Q: The target is a restriction system protein from Acidiphilium rubrum: MSGPGVARRRAGNCGMLLAGRGWSVQATRTTGDYGADIVAERDGVRLVVQCKRWSNAAGVTAVQEAHAAIAFYGAHRAAVMATSGFTRAAEALAGTTGTALIVPGRHDLDRVLGQ

The starting binder is an antibody Fv: VH: QVQLVQSGAEVKKPGSSVKVSCKASGGSFSSKLFGWVRQAPGQGLEWVGSVVPIFDVANYARKFQGRVTITADKSSNIAYMELTSLRFEDTAVYYCARSERLRRRSGSSSGGGPFGVWGQGTTVTVSS VL: QSALTQPPSASGSPGQSVTISCTGTYNDVGREIYFSWYQQHAGKVPKLMIFEDSNRPSGVPDRFSGSKSGNTASLTVSGLQAEDEADYYCSSKDNFNNDVVFGGGTKLTVL

Here is the predicted structure of the unmutated complex.
């Protein structure tokens, strides 16, 4: 069962988490559109977020896509939310690009995104 | 700044349904989290569920799963809570509230998103 | 999921301090739990008094303070005044399923 409704529900769960932490959230027109599922704003900071609900750890490609989305959406920072965590290569790239890596329920979003 | 105005009181029979509305004005609607909280007479506050209108995705308290539907109409800035199969125990004041971003005394942003703006409440009475 | 336990009542005389506790079930290691406190006068809507354990919204007097140790949050009302007589609710949010939990409430009486 793939389609816009299913993709919207995936992004919606990530958006709910961000909104619960005080971010104003918007969906991209198409899930994964130009490397982001969500555009979020808080205190004048614009964040682009890619949501991954994979059985395996998110790899470097997710970080590359989210980082590239910064320019398209005029954002200040990118984040990847992945339920199964991140590969070491993804972590290394995120460190270089300043991309936030979030495992839902494991990270304090304010600490990770507010610094 | 944002104001939440709820629909009027309802008197319902057991087994029926009620749909309460919450209109937001003077502030953002679609991008924010709205919660529903109820309070039975002489009792405490109880969370029913929440919605983020732009995604139309709701989260429900376990006890209401299957009987409650929370939705939002982005074009009118109205959130709805519908509760079905009403029981006598569902008699309560039902509040809508918006999750708020607040500034800490240190000047940094809030992360918790507490319910900072509340509607006036809607009394739902279930009686035979 | 998590339940929040508050004493059903508390009391103090004008000018004294009263502390209301709120104890939750311990969650997963590394999980941040943020507590909020709400005040409700009889017949009125709830008002946020403390967010993120210890922060006051604009307009809340500094005699209201919050703290947290482990899974227990505390609300302290110092310099107690007659208008502080109200019900007080703690609240937390479960990050794993986005559930919101309220404590059972504490009726604060000013003697």
């Amino acid at each position: 069962m793939s389609g816009p409704g299913v993709a919207r529900r995936r992004a919606g769960n990530c958006g709910m988490l961000l909104a619960g932490r005080g971010w104003s959230v918007q969906a991209t027109r198409t899930t994964g559109d130009y490397g982001a599922d969500i555009v979020a704003e808080r205190d004048g900071v614009r964040l682009v977020v890619q949501c991954k609900r994979w059985s395996n750890a998110a790899g470097v490609t997710a970080v590359q896509e989210a980082h590239a989305a910064i320019a398209f959406y005029g954002a200040h920072r990118a984040a990847v939310m992945a339920t199964s965590g991140f590969t070491r290569a993804a972590e290394a790239l995120a460190g270089t690009t300043g991309t936030a890596l979030i495992v839902p329920g494991r990270h304090d979003l304010d600490r990770v995104l507010g610094q | 700044q944002v104001q939440l105005v709820q629909s009027g009181a309802e008197v319902k029979k057991p087994g029926s349904s009620v749909k309460v509305s919450c209109k937001a004005s003077g502030g953002s609607f679609s991008s924010k989290l709205f919660g529903w909280v109820r309070q039975a007479p002489g009792q405490g506050l109880e969370w029913v569920g929440s919605v983020v209108p732009i995604f139309d995705v709701a989260n429900y308290a376990r006890k209401f799963q299957g009987r409650v539907t929370i939705t939002a109409d982005k074009s009118s800035n109205i959130a709805y809570m519908e509760l079905t199969s009403l029981r006598f125990e569902d008699t309560a004041v039902y509040y809508c509230a918006r999750s708020e971003r607040l500034r800490r005394r240190s000047g940094s942003s809030s992360g918790g998103g507490p319910f900072g703006v509340w509607g006036q409440g809607t009394t739902v009475t279930v009686s035979s | 999921q998590s339940a929040l336990t508050q004493p059903p009542s508390a009391s103090g005389s004008p000018g004294q301090s009263v502390t209301i506790s709120c104890t939750g079930t311990y969650n997963d290691v590394g999980r941040e739990i943020y507590f909020s406190w709400y005040q409700q006068h009889a017949g009125k809507v709830p008002k946020l008094m403390i967010f993120e354990d210890s922060n006051r919204p604009s307009g809340v007097p500094d005699r209201f303070s919050g703290s947290k140790s482990g899974n227990t949050a505390s609300l302290t009302v110092s310099g107690l005044q007659a208008e502080d007589e109200a019900d007080y609710y703690c609240s937390s949010k479960d990050n794993f399923n986005n559930d919101v939990v309220f404590g059972g409430g504490t009726k604060l009486t000013v003697l």

Where do they meet?

A: The heavy chain (HC) covers the target's helix around G12 and M16 and its strand at S24 to A27, while HC CDR3 reaches D43 and D110. The light chain (LC) lies by R21, G105 and D108. Binder residues carry HC or LC, bare residues are the target's, and numbering is sequential along each chain. All structures and binding effects here are computed, not measured. Each design is compared with the template, the best design so far.

Q: LC E32 forms a salt bridge with R111 but sits near the acidic D108. What does LC E32K do?

A: It comes out ahead in the prediction and becomes the template. The lysine rests against D108, so relieving charge repulsion probably outweighs losing the bridge.

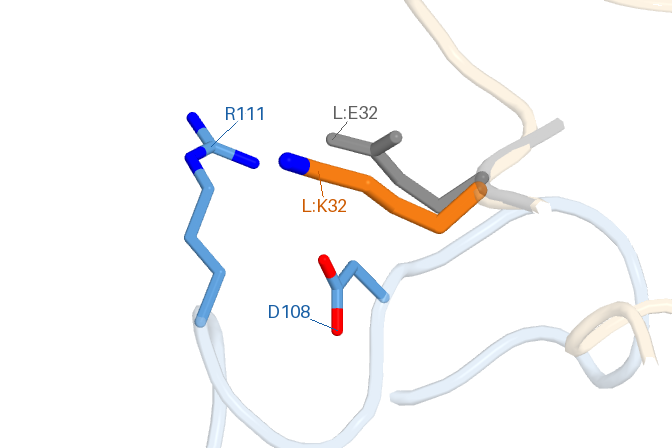
LC E32K beside D108 and R111, with the old side chain gray, the new one orange and target residues blue. Dashes in these pictures mark polar contacts in a single prediction; the text follows the consensus of the predictions, so the two can differ.

Q: HC G113 makes a backbone hydrogen bond with G20. How does HC G113N fare?

A: The calculation strongly disfavors it and yields no reliable placement of the binder. There may be too little room for a side chain.

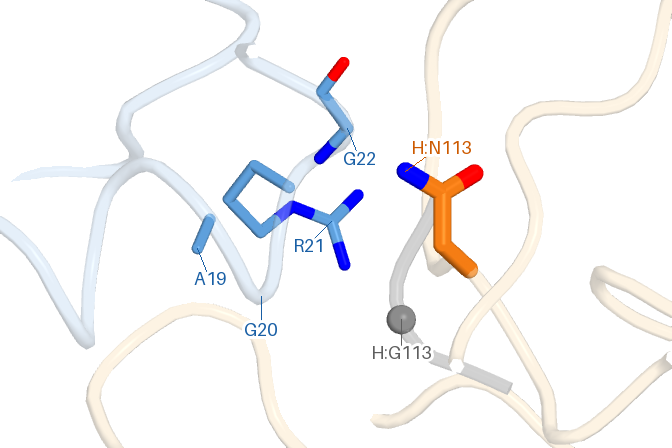
HC G113N with A19, G20, R21 and G22.

Q: And LC Y34F, where the tyrosine lies against R21 and hydrogen-bonds to D108?

A: It is a far poorer predicted binder, with a structure too uncertain to interpret. Phenylalanine lacks only the hydroxyl, which suggests that this polar group matters.

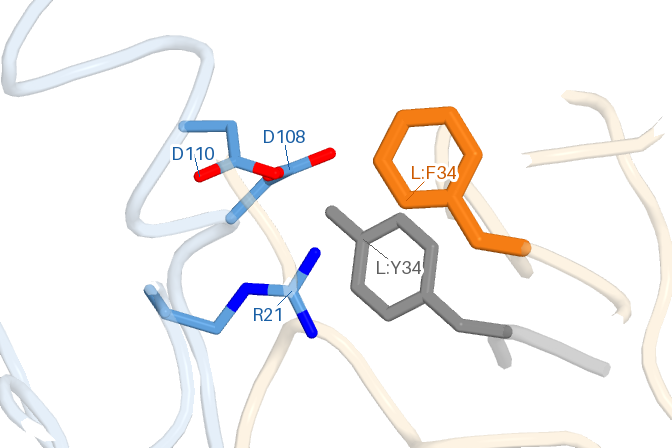
LC Y34F with R21, D108 and D110.

Q: HC V52 touches M16. What happens with HC V52L?

A: The modelled interface improves, and the substitution is kept. Leucine reaches both G15 and M16, probably filling space against the helix, although HC L33 lets go of A19 and HC F55 of G15.

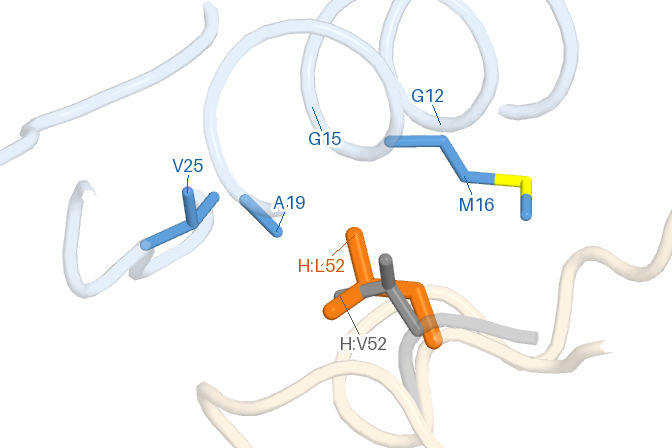
HC V52L near G15, M16 and A19.

Q: Nearby, HC V57 rests on G12. What about HC V57Y?

A: It is favored by the calculation and joins the template. Tyrosine spans G12, N13 and M16 and hydrogen-bonds to N13. Broader coverage of the helix is the likely benefit.

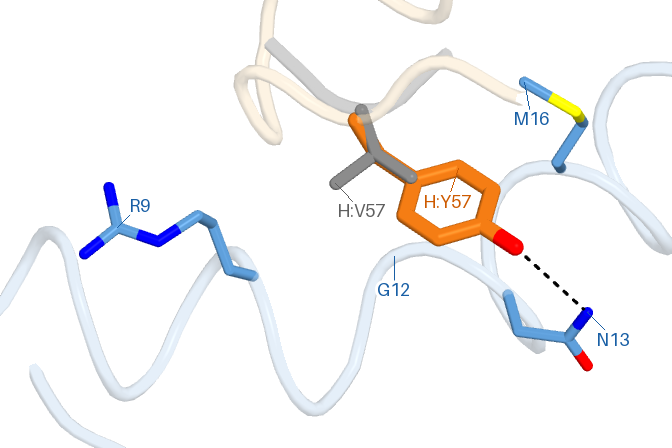
HC V57Y with R9, G12, N13 and M16.

Q: LC K93 only grazes M16 and G20. How does LC K93Q compare?

A: It is a much better predicted binder and is carried forward. The glutamine has no consistent target contact, but HC S31 regains a backbone hydrogen bond with V25, and HC I54 adds Q26 and A27. The benefit looks indirect, perhaps from removing a poorly accommodated charge.

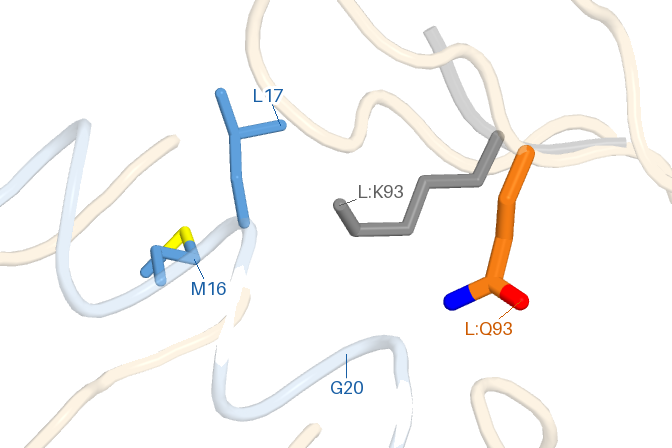
LC K93Q near M16, L17 and G20.

Q: The backbone of HC G112 hydrogen-bonds to R21. What follows from HC G112P?

A: The modelled interface deteriorates sharply. Proline touches G20 and R21, but that bond disappears, as does one from the HC S110 backbone to D43. Its rigid ring may distort the loop.

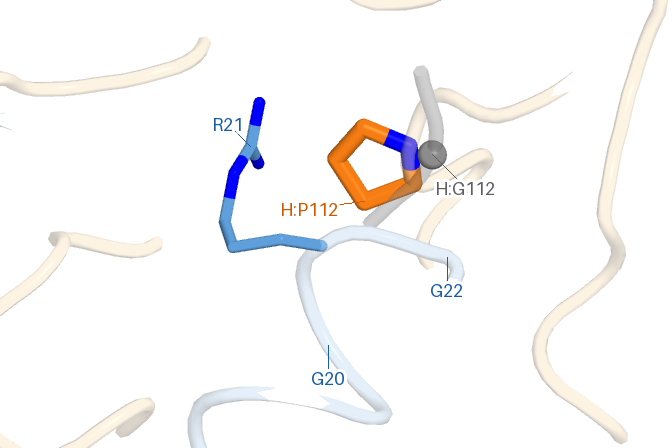
HC G112P beside G20, R21 and G22.

Q: What about LC G30E, at a glycine that just brushes G105 and R106?

A: The prediction is essentially unchanged, so the template stays. Glutamate remains peripheral and forms no salt bridge with R106.

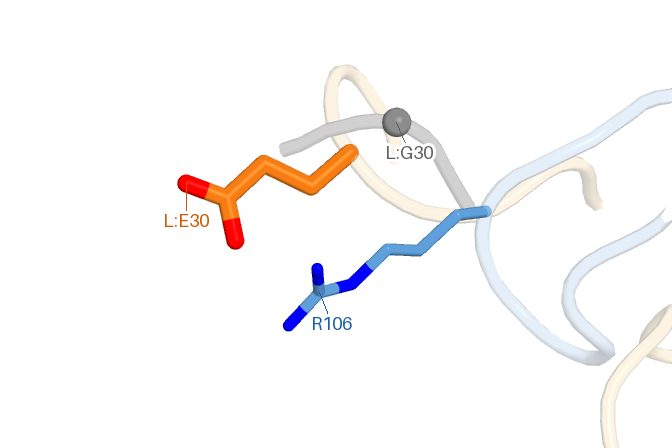
LC G30E with R106.

Q: LC N95 contacts G105 and hydrogen-bonds to the backbones of G105 and H107. What does LC N95W do?

A: It comes out about level in the prediction and is not adopted. Tryptophan keeps those bonds and adds contacts including L17, R21 and L109. However, LC K32 and LC Y34 lose D108, and HC G112 loses its bond to R21, so gains and losses may cancel.

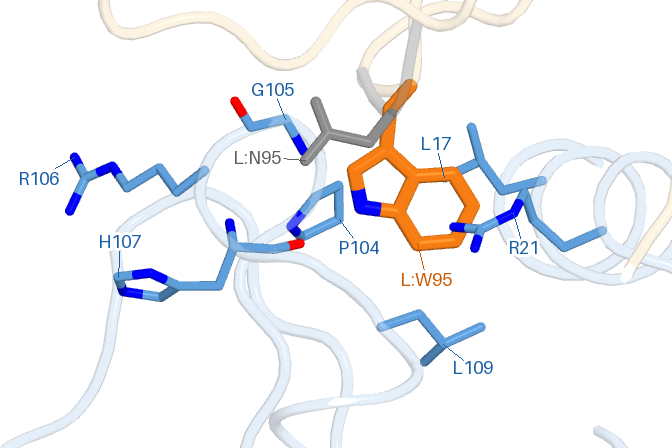
LC N95W among L17, R21, G105, H107 and L109.

Q: HC F55 nestles among R8, A11, G12, V25, A27 and I38. How does HC F55H fare?

A: It comes out behind in the prediction. Histidine retains only A11 and I38; a smaller, more polar ring probably suits this largely nonpolar patch less well.

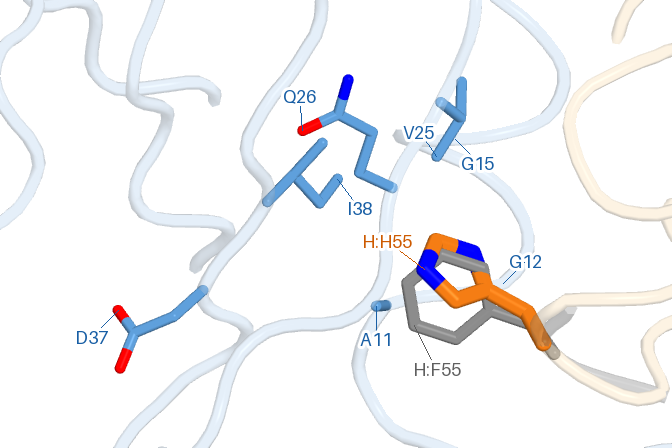
HC F55H with A11, G12, V25 and I38.

Q: Back at HC G113, with its backbone bond to G20, what about HC G113S?

A: It is predicted to destabilize the complex greatly. Serine keeps the bond and presses against G20, but HC S31 and HC F55 lose interactions with V25. Together with the asparagine result, this suggests a need for glycine's small size or backbone freedom.

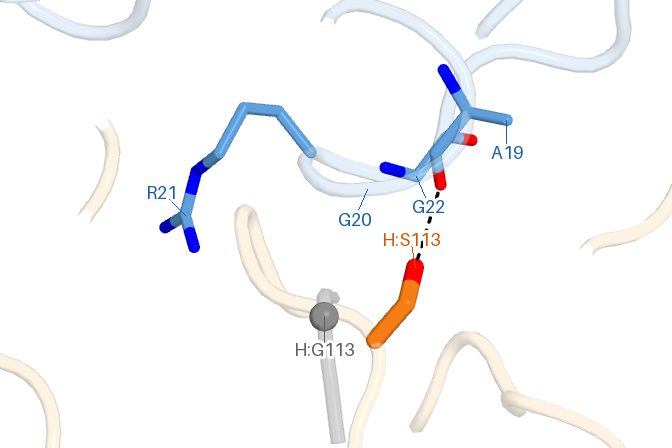
HC G113S near A19, G20, R21 and G22.

Q: HC S31 lies against S24 and V25, pairing backbones with the latter. What happens with HC S31L?

A: It is heavily disfavored by the calculation. Leucine touches Q26 instead, the backbone pairing is gone, and HC K32 loses its hydrogen bond to S24. The extra bulk may push the loop off the strand.

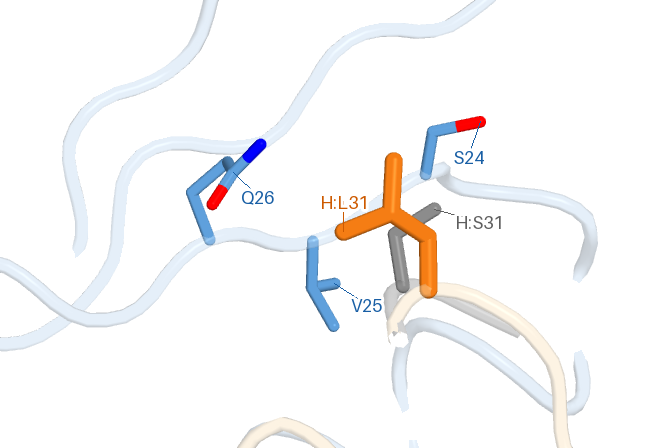
HC S31L beside S24, V25 and Q26.

Q: And HC L33Y, where leucine contacts M16?

A: That design falls far behind in the prediction. Tyrosine still touches M16, but HC S31, HC K32 and HC I54 lose interactions with S24 or V25. The larger ring plausibly displaces its neighbors.

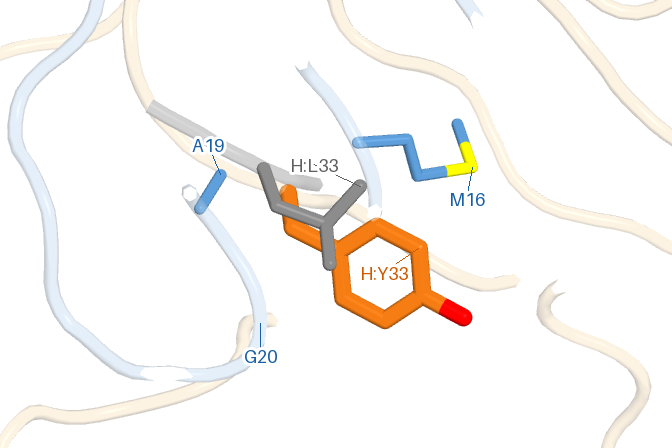
HC L33Y with M16, A19 and G20.

Q: LC D94 makes only glancing contact with L17. What does LC D94I do?

A: The modelled interface deteriorates badly. Isoleucine finds no lasting target contact, while HC S31 loses its bond to V25 and LC K32 stops resting on D108. Local contacts do not explain so large an effect; the aspartate may support the loop's shape.

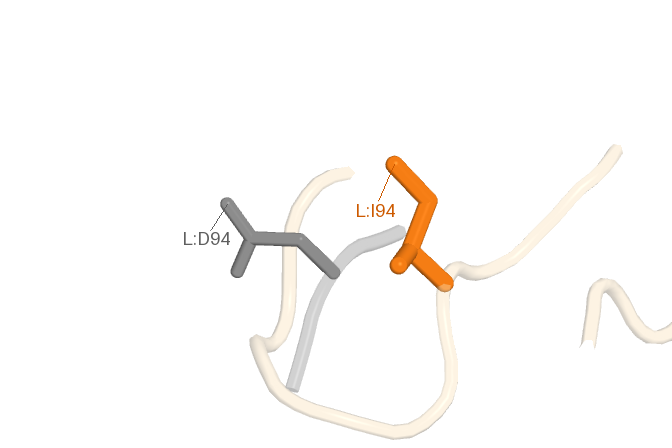
LC D94I, with no target residue close enough to be drawn.

Q: LC E52 forms a salt bridge with R21 but lies near the like-charged D110. How does LC E52Q compare?

A: The calculation has no real preference, and the template stands. Glutamine gives up the bridge and hydrogen-bonds to D110, apparently an even trade.

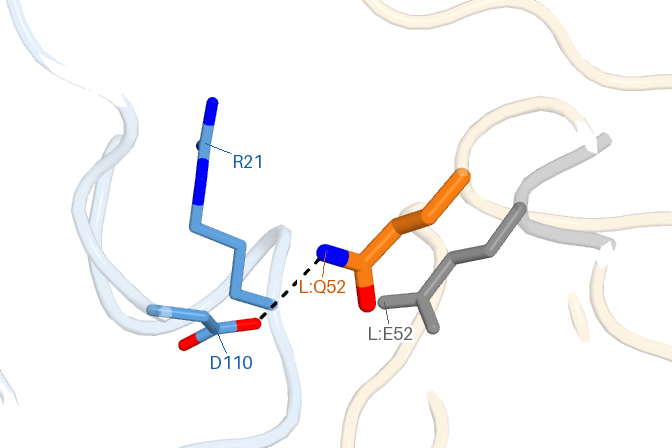
LC E52Q with R21 and D110.

Q: HC L52 sits against G15 and M16. What about HC L52T?

A: It is a poorer predicted binder. Threonine only skims the helix and, like the original valine, is probably too short to fill the space.

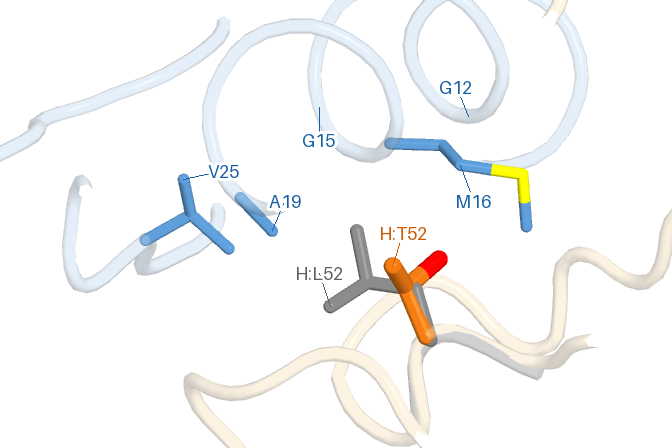
HC L52T near G12, G15, M16 and A19.

Q: LC N97 lightly touches N13, M16 and L17. What comes of LC N97Q?

A: Predicted binding is about the same, so it is not kept. The longer amide makes the same faint contacts.

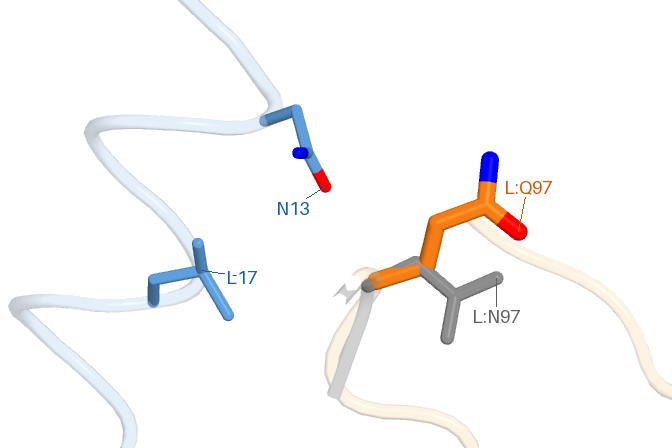
LC N97Q with N13 and L17.

Q: Which design is best overall?

A: The one combining LC E32K, HC V52L, HC V57Y and LC K93Q. It is a far better predicted binder than the start, and its interface is modelled with confidence.

Its sequence is: VH: QVQLVQSGAEVKKPGSSVKVSCKASGGSFSSKLFGWVRQAPGQGLEWVGSVLPIFDYANYARKFQGRVTITADKSSNIAYMELTSLRFEDTAVYYCARSERLRRRSGSSSGGGPFGVWGQGTTVTVSS VL: QSALTQPPSASGSPGQSVTISCTGTYNDVGRKIYFSWYQQHAGKVPKLMIFEDSNRPSGVPDRFSGSKSGNTASLTVSGLQAEDEADYYCSSQDNFNNDVVFGGGTKLTVL

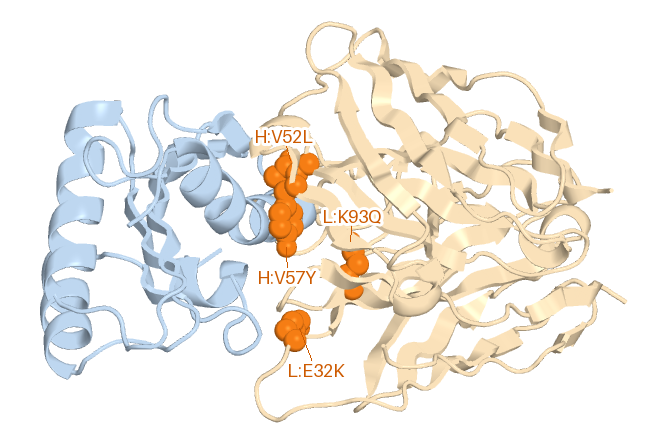
The whole final complex, with the target pale blue, the binder pale orange and side chains that differ from the start as orange spheres.

Q: What does this target want from a binder?

A: The predictions favor substantial nonpolar side chains against the target's helix and neighboring strands: leucine at HC 52, phenylalanine at HC 55 and tyrosine at HC 57. Near D108 they favor a positive LC K32, which forms a salt bridge with it in the final model, and the hydroxyl of LC Y34. At LC 93 they prefer neutral glutamine to lysine.

Where backbones meet, they favor small residues: HC S31 against V25, and HC G112 and HC G113 by R21 and G20. They argue against enlarging these, putting tyrosine at HC 33, replacing LC D94 with isoleucine, or using smaller, more polar residues at HC 52 and HC 55. Extra contact alone, as with LC N95W, need not improve predicted binding when existing polar interactions are lost.